Scientist: The target is dTDP-4-dehydrorhamnose 3,5-epimerase from Bacteroidota, an enzyme of rhamnose biosynthesis.

Its sequence: MTTFGLQLIEEPLHGVLLLEPRIHGDARGYFMETYRDEGSISWVQDNESMSHRGVLRGMHFQRPPHAQAKLVSVVQGSVYDVVVDLRPASPTYGKHFATVLSAENHRRLFVPAGFAHGFLTLADHSIFQYKCSALYAPASEGAIDYRDADLGIDWTHAWGESPTNFRISEKDQQGMAFASFDSPFVGPEYTPA

The starting minibinder, 63 residues long: MSELERYLAEASRLHAMLRSGELSPEEYAAVKAEYRRVVERIRADWPRLVAEAGSSLRWRYFQ

Modelled complex:
Amino acid sequence: MTTFGLQLIEEPLHGVLLLEPRIHGDARGYFMETYRDEGSISWVQDNESMSHRGVLRGMHFQRPPHAQAKLVSVVQGSVYDVVVDLRPASPTYGKHFATVLSAENHRRLFVPAGFAHGFLTLADHSIFQYKCSALYAPASEGAIDYRDADLGIDWTHAWGESPTNFRISEKDQQGMAFASFDSPFVGPEYTPA
Amino acid sequence: MSELERYLAEASRLHAMLRSGELSPEEYAAVKAEYRRVVERIRADWPRLVAEAGSSLRWRYFQ
């Protein structure tokens, strides 16, 4: 099992890894190894975004041949990060996992290709960073509706207040229903033992 | 080739047929039904299929 030099906390969905670094600290601050190349995956693009509290993005994916695995983290602020298994042959197909990723908990999430990914930003000026195993390919991108009733994602779990007026792009408000999504993530490259 | 590998390859082949645009409506329905049966079998039998595959089917995020 590849952990990129981090400690495995849990595998909540088939192939999804919740990871944390070992932190070395004293009165001056801390040091942590946040990534080690193990040769297990070819990362080709690193991205950074900043979002304000209440911004919700997702549930995104890219279709083959541009499917993306991701290794995601938050270096400032906090997000409620959600992934959905879109692989029809997977033992966790159609299930979701959600967790808080923050600068304070230092946690990273590895997301295999064949998952939809999104997040709700919990603090202003949150900085989200991630590695991708394939380049951005706009003709291949798609989205599952973040409100999908069959998925049952509770976006308010870590929100902690009312009202819940999330800020969401027009495009992300037009995601597909999960039940009608014809998933291309079916081959052995997407559903390893 | 493990049974799991054979089923996954078959599911991939059936899905490619559904995407080809070359099937009549009746053929499409039949292939769709077979595709669903194969995928549901993989999910239902997952523990058995993984046990039969053994260590030869390890996690390969790059491959």
């Amino acid at each position: 099992m590849t952990t990129f030099g981090l400690q495995l906390i849990e595998e909540p969905l088939h192939g999804v890894l919740l990871l944390e670094p070992r932190i070395h600290g004293d009165a001056r601050g801390y040091f942590m190894e946040t990534y080690r190349d193990e040769g297990s995956i070819s990362w080709v693009q690193d991205n950074e975004s900043m979002s304000h509290r209440g911004v919700l993005r997702g549930m995104h994916f890219q279709r083959p041949p541009h499917a993306q695995a991701k290794l995601v983290s938050v270096v400032q602020g906090s997000v409620y990060d959600v992934v959905v298994d879109l692989r029809p042959a997977s033992p966790t197909y159609g299930k979701h996992f959600a967790t808080v990723l923050s600068a304070e908990n230092h946690r990273r999430l590895f997301v295999p290709a064949g998952f939809a990914h999104g997040f709700l930003t919990l603090a202003d000026h949150s900085i989200f960073q991630y590695k991708c195993s394939a380049l951005y390919a706009p003709a291949s991108e798609g989205a599952i509706d973040y409100r999908d009733a069959d998925l049952g994602i509770d976006w308010t779990h870590a929100w902690g207040e009312s009202p819940t007026n999330f800020r969401i792009s027009e495009k992300d408000q037009q995601g597909m229903a999960f039940a009608s999504f014809d998933s291309p993530f079916v081959g052995p490259e997407y559903t390893p033992a | 080739m493990s049974e799991l590998e054979r089923y996954l390859a078959e599911a991939s082949r059936l899905h490619a047929m559904l995407r080809s645009g070359e099937l009549s409506p009746e053929e499409y329905a039949a292939v769709k039904a077979e595709y669903r049966r194969v995928v549901e079998r993989i999910r239902a039998d997952w523990p058995r299929l993984v046990a039969e595959a053994g260590s030869s089917l390890r996690w390969r995020y790059f491959q």

Where does the binder sit?

Colleague: Two of its helices lie against target loops, mainly P88 to Y93 and D182 to A193, while its tail reaches toward target I41 and F110. Everything I say about structures and binding comes from computational prediction, not measurement.

Scientist: The first round is H15N/Y61F/F62T. Binder H15 hydrogen-bonds to target D182 and the S183 backbone and touches P184 and V186. In the tail, Y61 meets target F110 and P112, and F62 meets target S40 and I41. Does the variant retain, exceed or fall short of the starting binding?

Colleague: It is predicted to exceed it, and becomes the current lead. N15 keeps the target S183 bond and V186 contact, F61 lies against target M1, L17 and F110, and T62 grazes M1. Binder R19 gains contacts with target P184 and the D182 backbone, and binder K32 forms a salt bridge with D182. These may help, but no single mutation can take the credit.

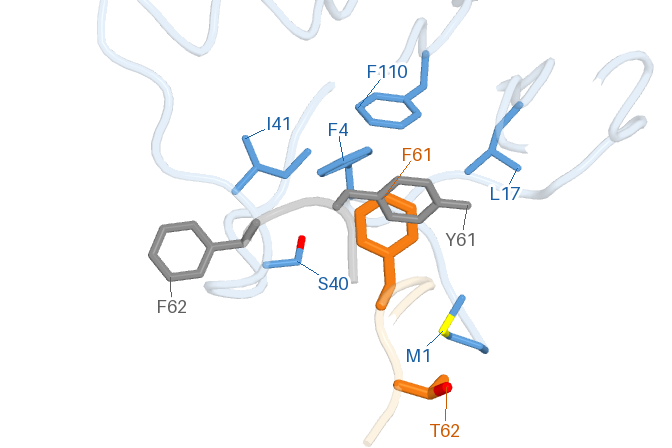
Y61F/F62T near target M1, L17, I41 and F110, with the old binder overlaid on the new pose, old side chains gray, new ones orange and target residues blue. Only one of the repeated predictions is pictured each time, with dashes for its possible hydrogen bonds; the discussion ignores those that don't recur across predictions.

Scientist: In that lead, L8 rests on target G187, P188 and T191, W59 touches target P192, and R60 pairs with target E11. Does L8W/W59V/R60K improve or worsen binding?

Colleague: It worsens predicted binding sharply. The binder shifts, W8 additionally reaches target A89 and V186, V59 has no stable partner, and K60 only brushes target P188. The bulky tryptophan may displace the helix, though the lost tail contacts could also matter.

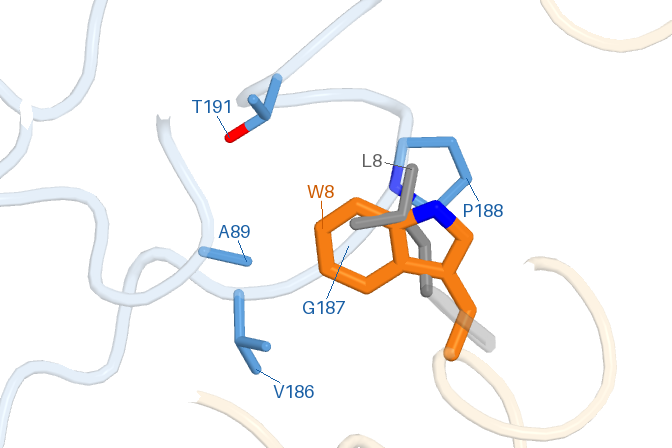
L8W beside target A89, V186, G187, P188 and T191.

Scientist: L8Q/F61I replaces that same leucine, plus the ring against target M1, L17 and F110. With only those differences, would binding remain the same?

Colleague: No, it is expected to decrease greatly, and the binder has no reliable placement. A polar glutamine may suit the surface around target P188 poorly, but its effect can't be separated from that of F61I.

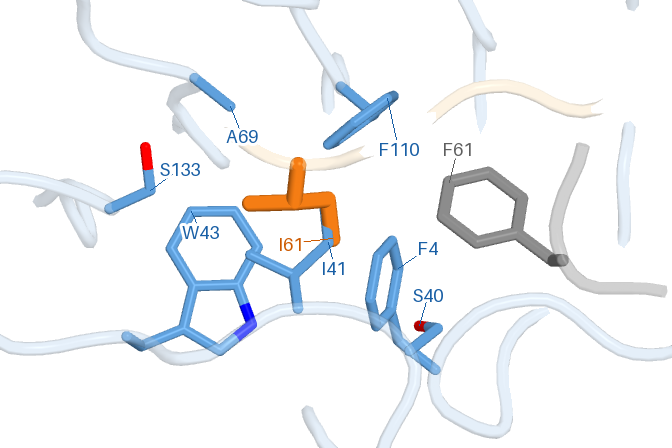
F61I overlaid on the earlier pose, near target F4, I41 and F110.

Scientist: Binder E5 has no lasting contact, while L8 covers target G187, P188 and T191. Does E5A/L8D reduce binding?

Colleague: Yes, severely in the prediction, which leaves the new contacts uncertain. I suspect the aspartate, since burying a charge where leucine sat is costly.

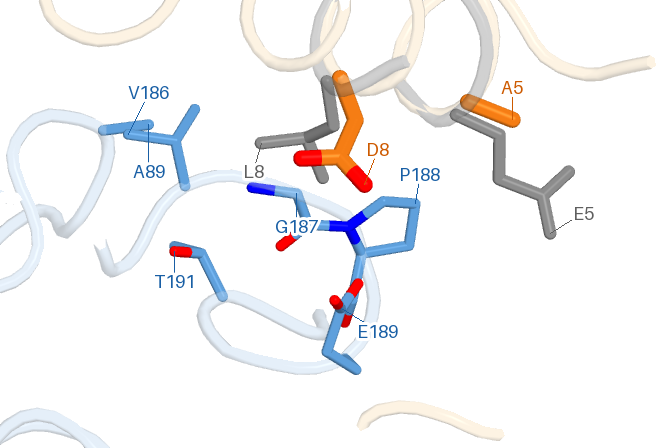
E5A/L8D overlaid on the earlier pose, near target G187, P188, E189 and T191.

Scientist: Binder Y35 touches target V186, W46 lies among target H14, P91, T191 and A193, and E22 has no regular partner. Is E22D/Y35L/W46Y a stronger binder?

Colleague: No, it is modelled as far weaker, without a dependable pose. Shrinking two aromatic side chains plausibly removes surface that the target loops rest against, though neither change is tested alone.

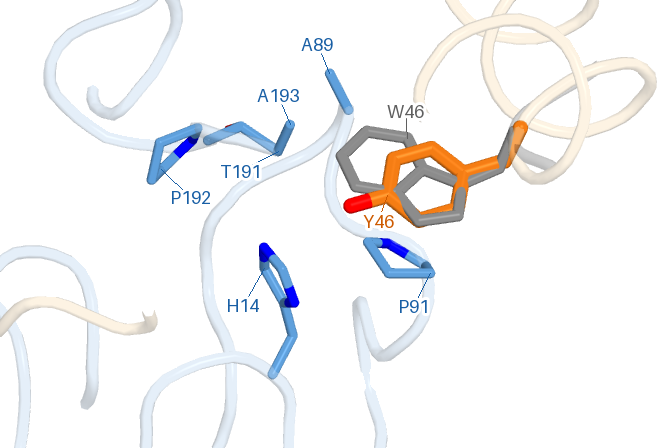
W46Y overlaid on the earlier pose, among target H14, P91, T191 and A193.

Scientist: Binder V39 sits against target P88. Does V39T match, exceed or fall short of the current lead?

Colleague: Its predicted binding falls far short. T39 still touches P88, and binder Y28 gains a hydrogen bond to target D182, but binder L4 loses target A193 and W46 loses target H14. Threonine is about valine's size, with a hydroxyl replacing a methyl, so the likely problem is polarity against the proline ring.

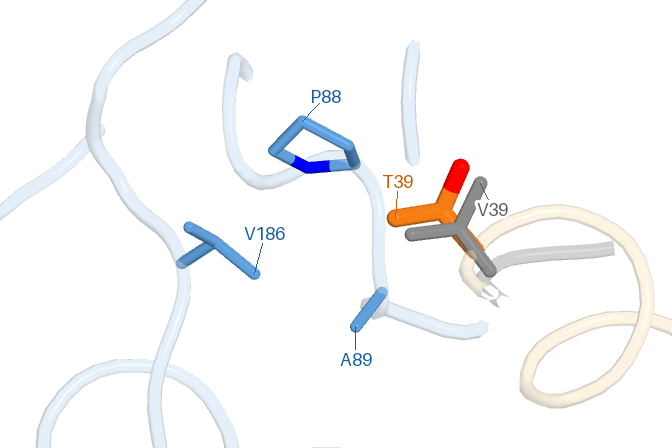
V39T beside target P88, A89 and V186.

Scientist: Binder A9 only grazes target P188. Can you tell me whether A9S improves or worsens binding?

Colleague: It improves computed binding, so A9S joins the current lead. Serine grazes P188 just as alanine does, and the contacts don't explain the gain.

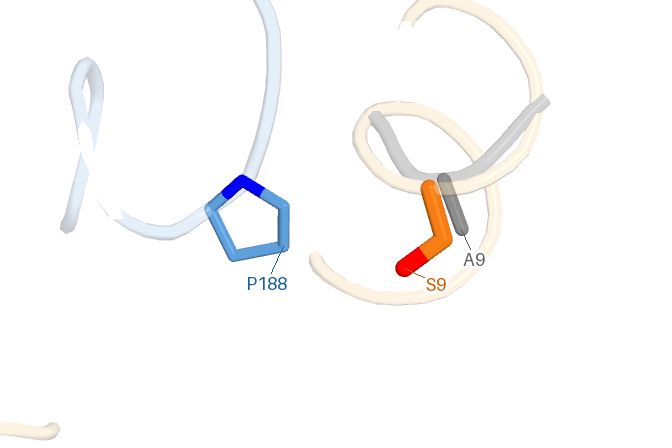
A9S beside target P188.

Scientist: Binder R43 hydrogen-bonds to the target P88 backbone and lies along A89, S90 and Y93, while binder Q63 touches target E189. If R43L/Q63N were the only difference, would binding stay the same?

Colleague: No, it is predicted to drop steeply, with no trustworthy pose. Leucine lacks arginine's reach and its hydrogen-bonding group, which seems the likelier cause, although Q63N may contribute.

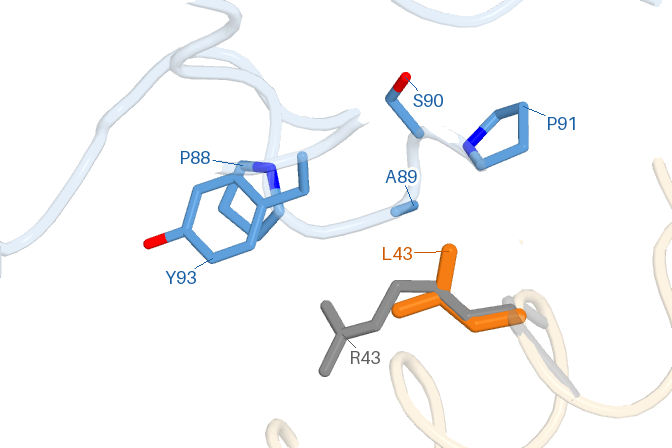
R43L overlaid on the earlier pose, near target P88, A89, S90 and Y93.

Scientist: Binder K32 has its salt bridge to target D182, and F61 now rests on target I41 and F110. Does K32F/F61A reduce binding?

Colleague: Yes, the modelled loss is large. The binder sits differently, with F32 skimming target G187 and P188, and A61 against target E11. Losing the charge pair may release an anchor, but the tail changes too.

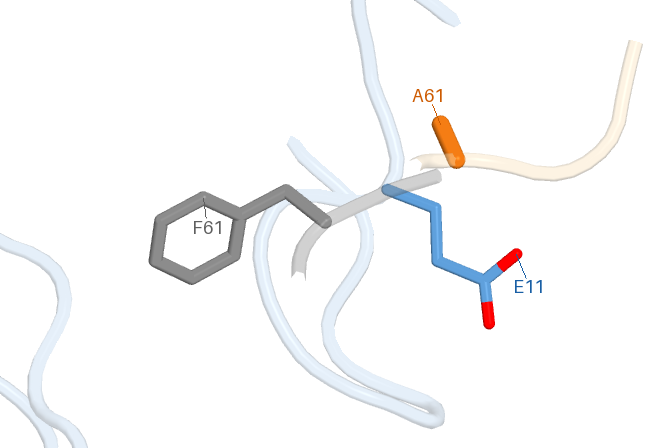
F61A near target E11, with the old binder overlaid on the new pose.

Scientist: Binder L8 still covers target G187, P188 and T191. R19 bonds to the backbone of target D182 and S183 and touches P184, while R58 brushes target P192. Is L8I/R19L/R58E stronger?

Colleague: No, it is predicted to be much weaker, and its placement is unresolved. Leucine can't replace the hydrogen bonds of R19, isoleucine branches differently from L8, and R58E reverses a charge. Any of these could hurt.

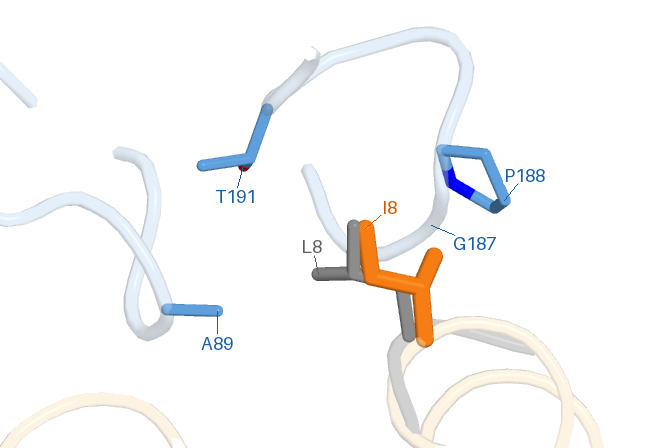
L8I overlaid on the earlier pose, near target A89, G187, P188 and T191.

Scientist: V39L returns to the valine on target P88. Does it retain, exceed or fall short of the current lead's binding?

Colleague: It roughly retains it in the prediction, and the lead keeps valine. L39 touches target P88 and A89, and binder S12 gains a bond to the target V186 backbone, but binder R43 loses its packing on target A89 and Y93. The gains and losses may cancel. Set beside V39T, this suggests the position tolerates extra size better than polarity.

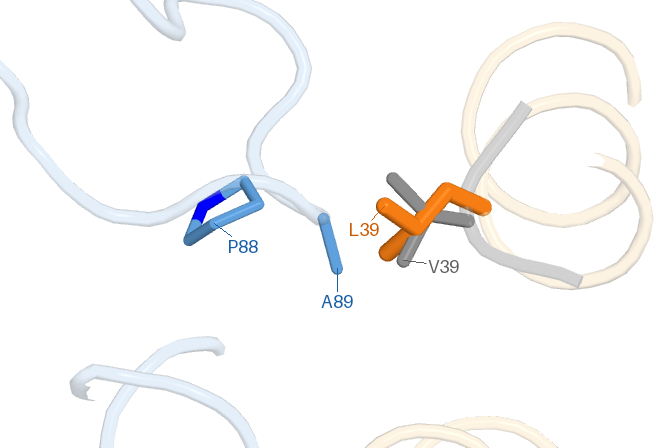
V39L beside target P88 and A89.

Scientist: Binder S9 skims target P188, and F61 lies on target I41 and F110. Does S9T/F61E improve or worsen binding?

Colleague: It improves predicted binding, and both mutations enter the current lead. T9 still only skims P188, and E61 has no stable contact. The pose shifts, and binder S12 gains a hydrogen bond to the target V186 backbone. Better seating of the first helix may be the reason, though I can't assign it to either mutation. The ring at binder position 61 appears dispensable here.

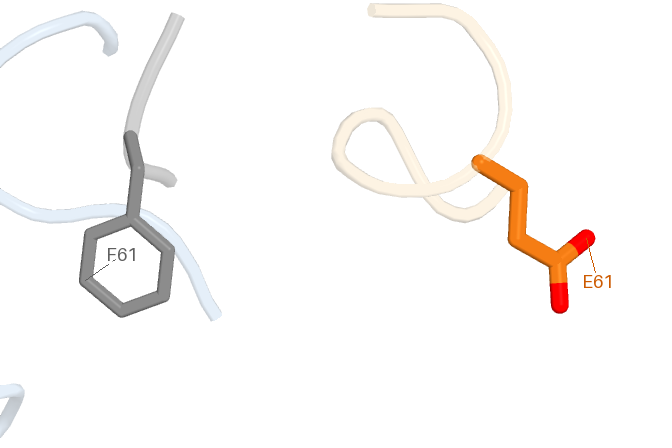
F61E, with the old binder overlaid on the new pose and no target residue near enough to draw.

Scientist: Binder A11 makes only glancing contact with target V186. With A11G as the sole difference, would binding remain the same?

Colleague: No, it is expected to decrease greatly, with no well-defined pose. So slight a contact hardly explains that, but glycine's flexibility may destabilize the first helix.

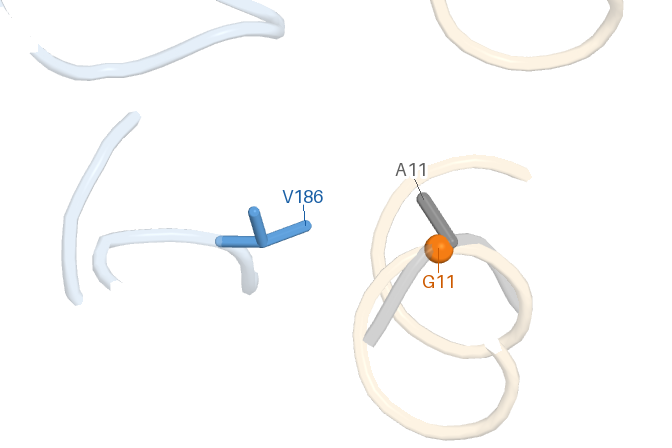
A11G overlaid on the earlier pose, beside target V186.

Scientist: Binder K32 pairs with target D182, I42 rests on target A89, and W59 now has no lasting contact. Does K32S/I42P/W59A reduce binding?

Colleague: Yes, computed binding is far poorer, and no placement is convincing. Serine can't make the salt bridge, and proline probably disrupts the second helix, but the individual effects remain unknown.

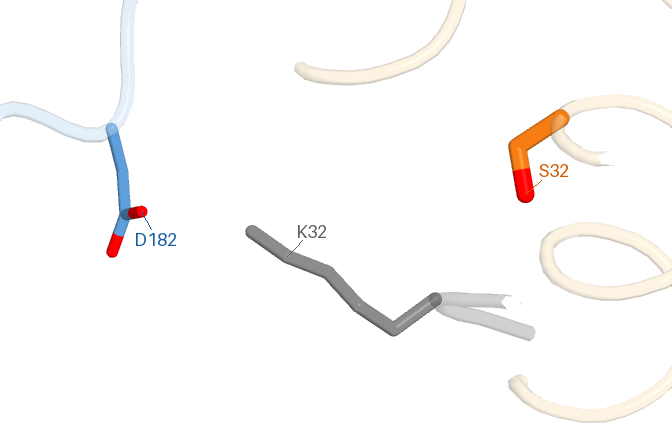
K32S overlaid on the earlier pose, beside target D182.

Scientist: Back to the alanine that grazes target V186: is the A11R variant a stronger binder?

Colleague: No, it is predicted to be far weaker, with no reliable contacts to describe. Arginine is comfortable in helices, so its bulk or charge is the likelier trouble. Together with A11G, this suggests a need for a small residue that also supports the helix.

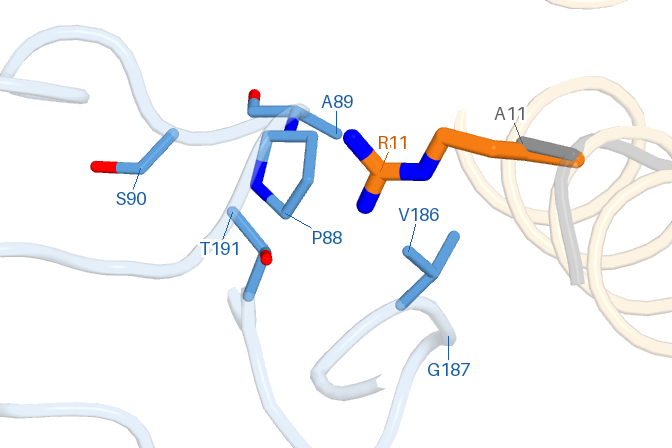
A11R overlaid on the earlier pose, near target P88, A89, V186 and G187.

Scientist: Binder L4 touches target A193, and S12 lies against target V186, bonding to its backbone. Does L4F/S12L retain, exceed or fall short of the current lead's binding?

Colleague: It falls far short in the prediction, and the pose is uncertain. Leucine removes the serine hydroxyl, and both mutations add bulk, so a lost hydrogen bond, crowding or both may be responsible.

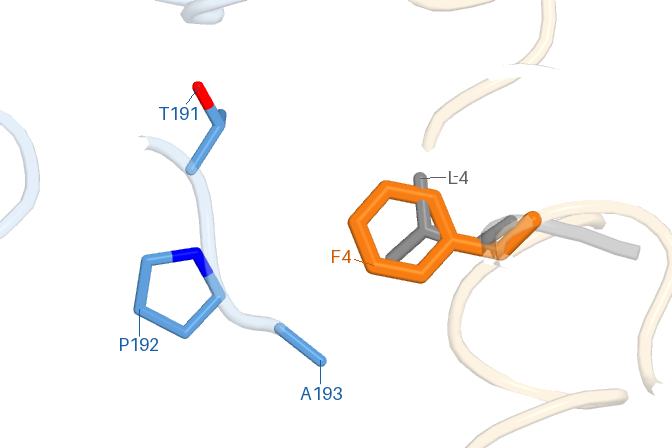
L4F overlaid on the earlier pose, near target T191, P192 and A193.

Scientist: Which design comes out best overall?

Colleague: The lead from the S9T/F61E round. It differs from the start by A9T/H15N/Y61E/F62T and is predicted to bind far better, with a confidently modelled interface.

Its sequence: MSELERYLTEASRLNAMLRSGELSPEEYAAVKAEYRRVVERIRADWPRLVAEAGSSLRWRETQ

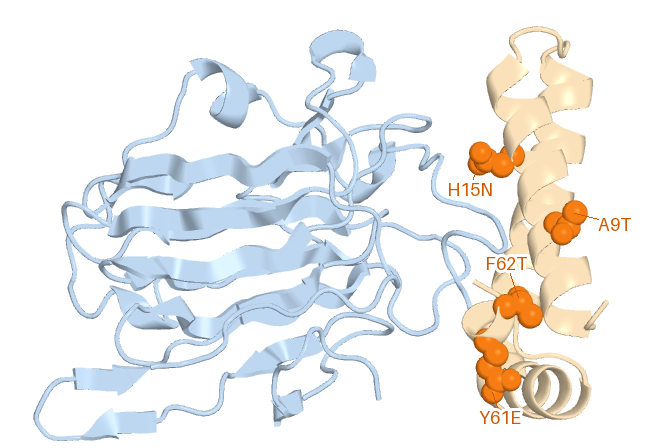
The final complex, with the target pale blue, the binder pale orange and side chains that differ from the start as orange spheres.

Scientist: So what does this target want from a binder?

Colleague: The predictions favor two intact helices that lay hydrophobic side chains on its proline-rich loops. On the first, L4 meets target A193, and L8 covers target G187, P188 and T191. On the second, Y35 meets target V186, valine or leucine at 39 meets target P88, and I42 meets target A89. Binder W46 spans target H14, P91, T191 and A193, with binder V50 also on A193.

Around that patch, they favor polar side chains that bond to the target's exposed backbone: binder S12 to V186, N15 to S183, R19 to D182 and R43 to P88. Binder K32 adds a positive charge opposite target D182. Alanine suits binder position 11, serine or threonine suits position 9, and the tail needs no aromatic residue at 61 or 62.

The clearest things to avoid, from single mutations, are polar threonine at binder position 39 and glycine or arginine at 11. The predictions also disfavor replacing L8, shrinking Y35 and W46, enlarging L4, putting proline in a helix, or removing the polar groups of S12, R19, K32 and R43, although that evidence comes only from combined mutations.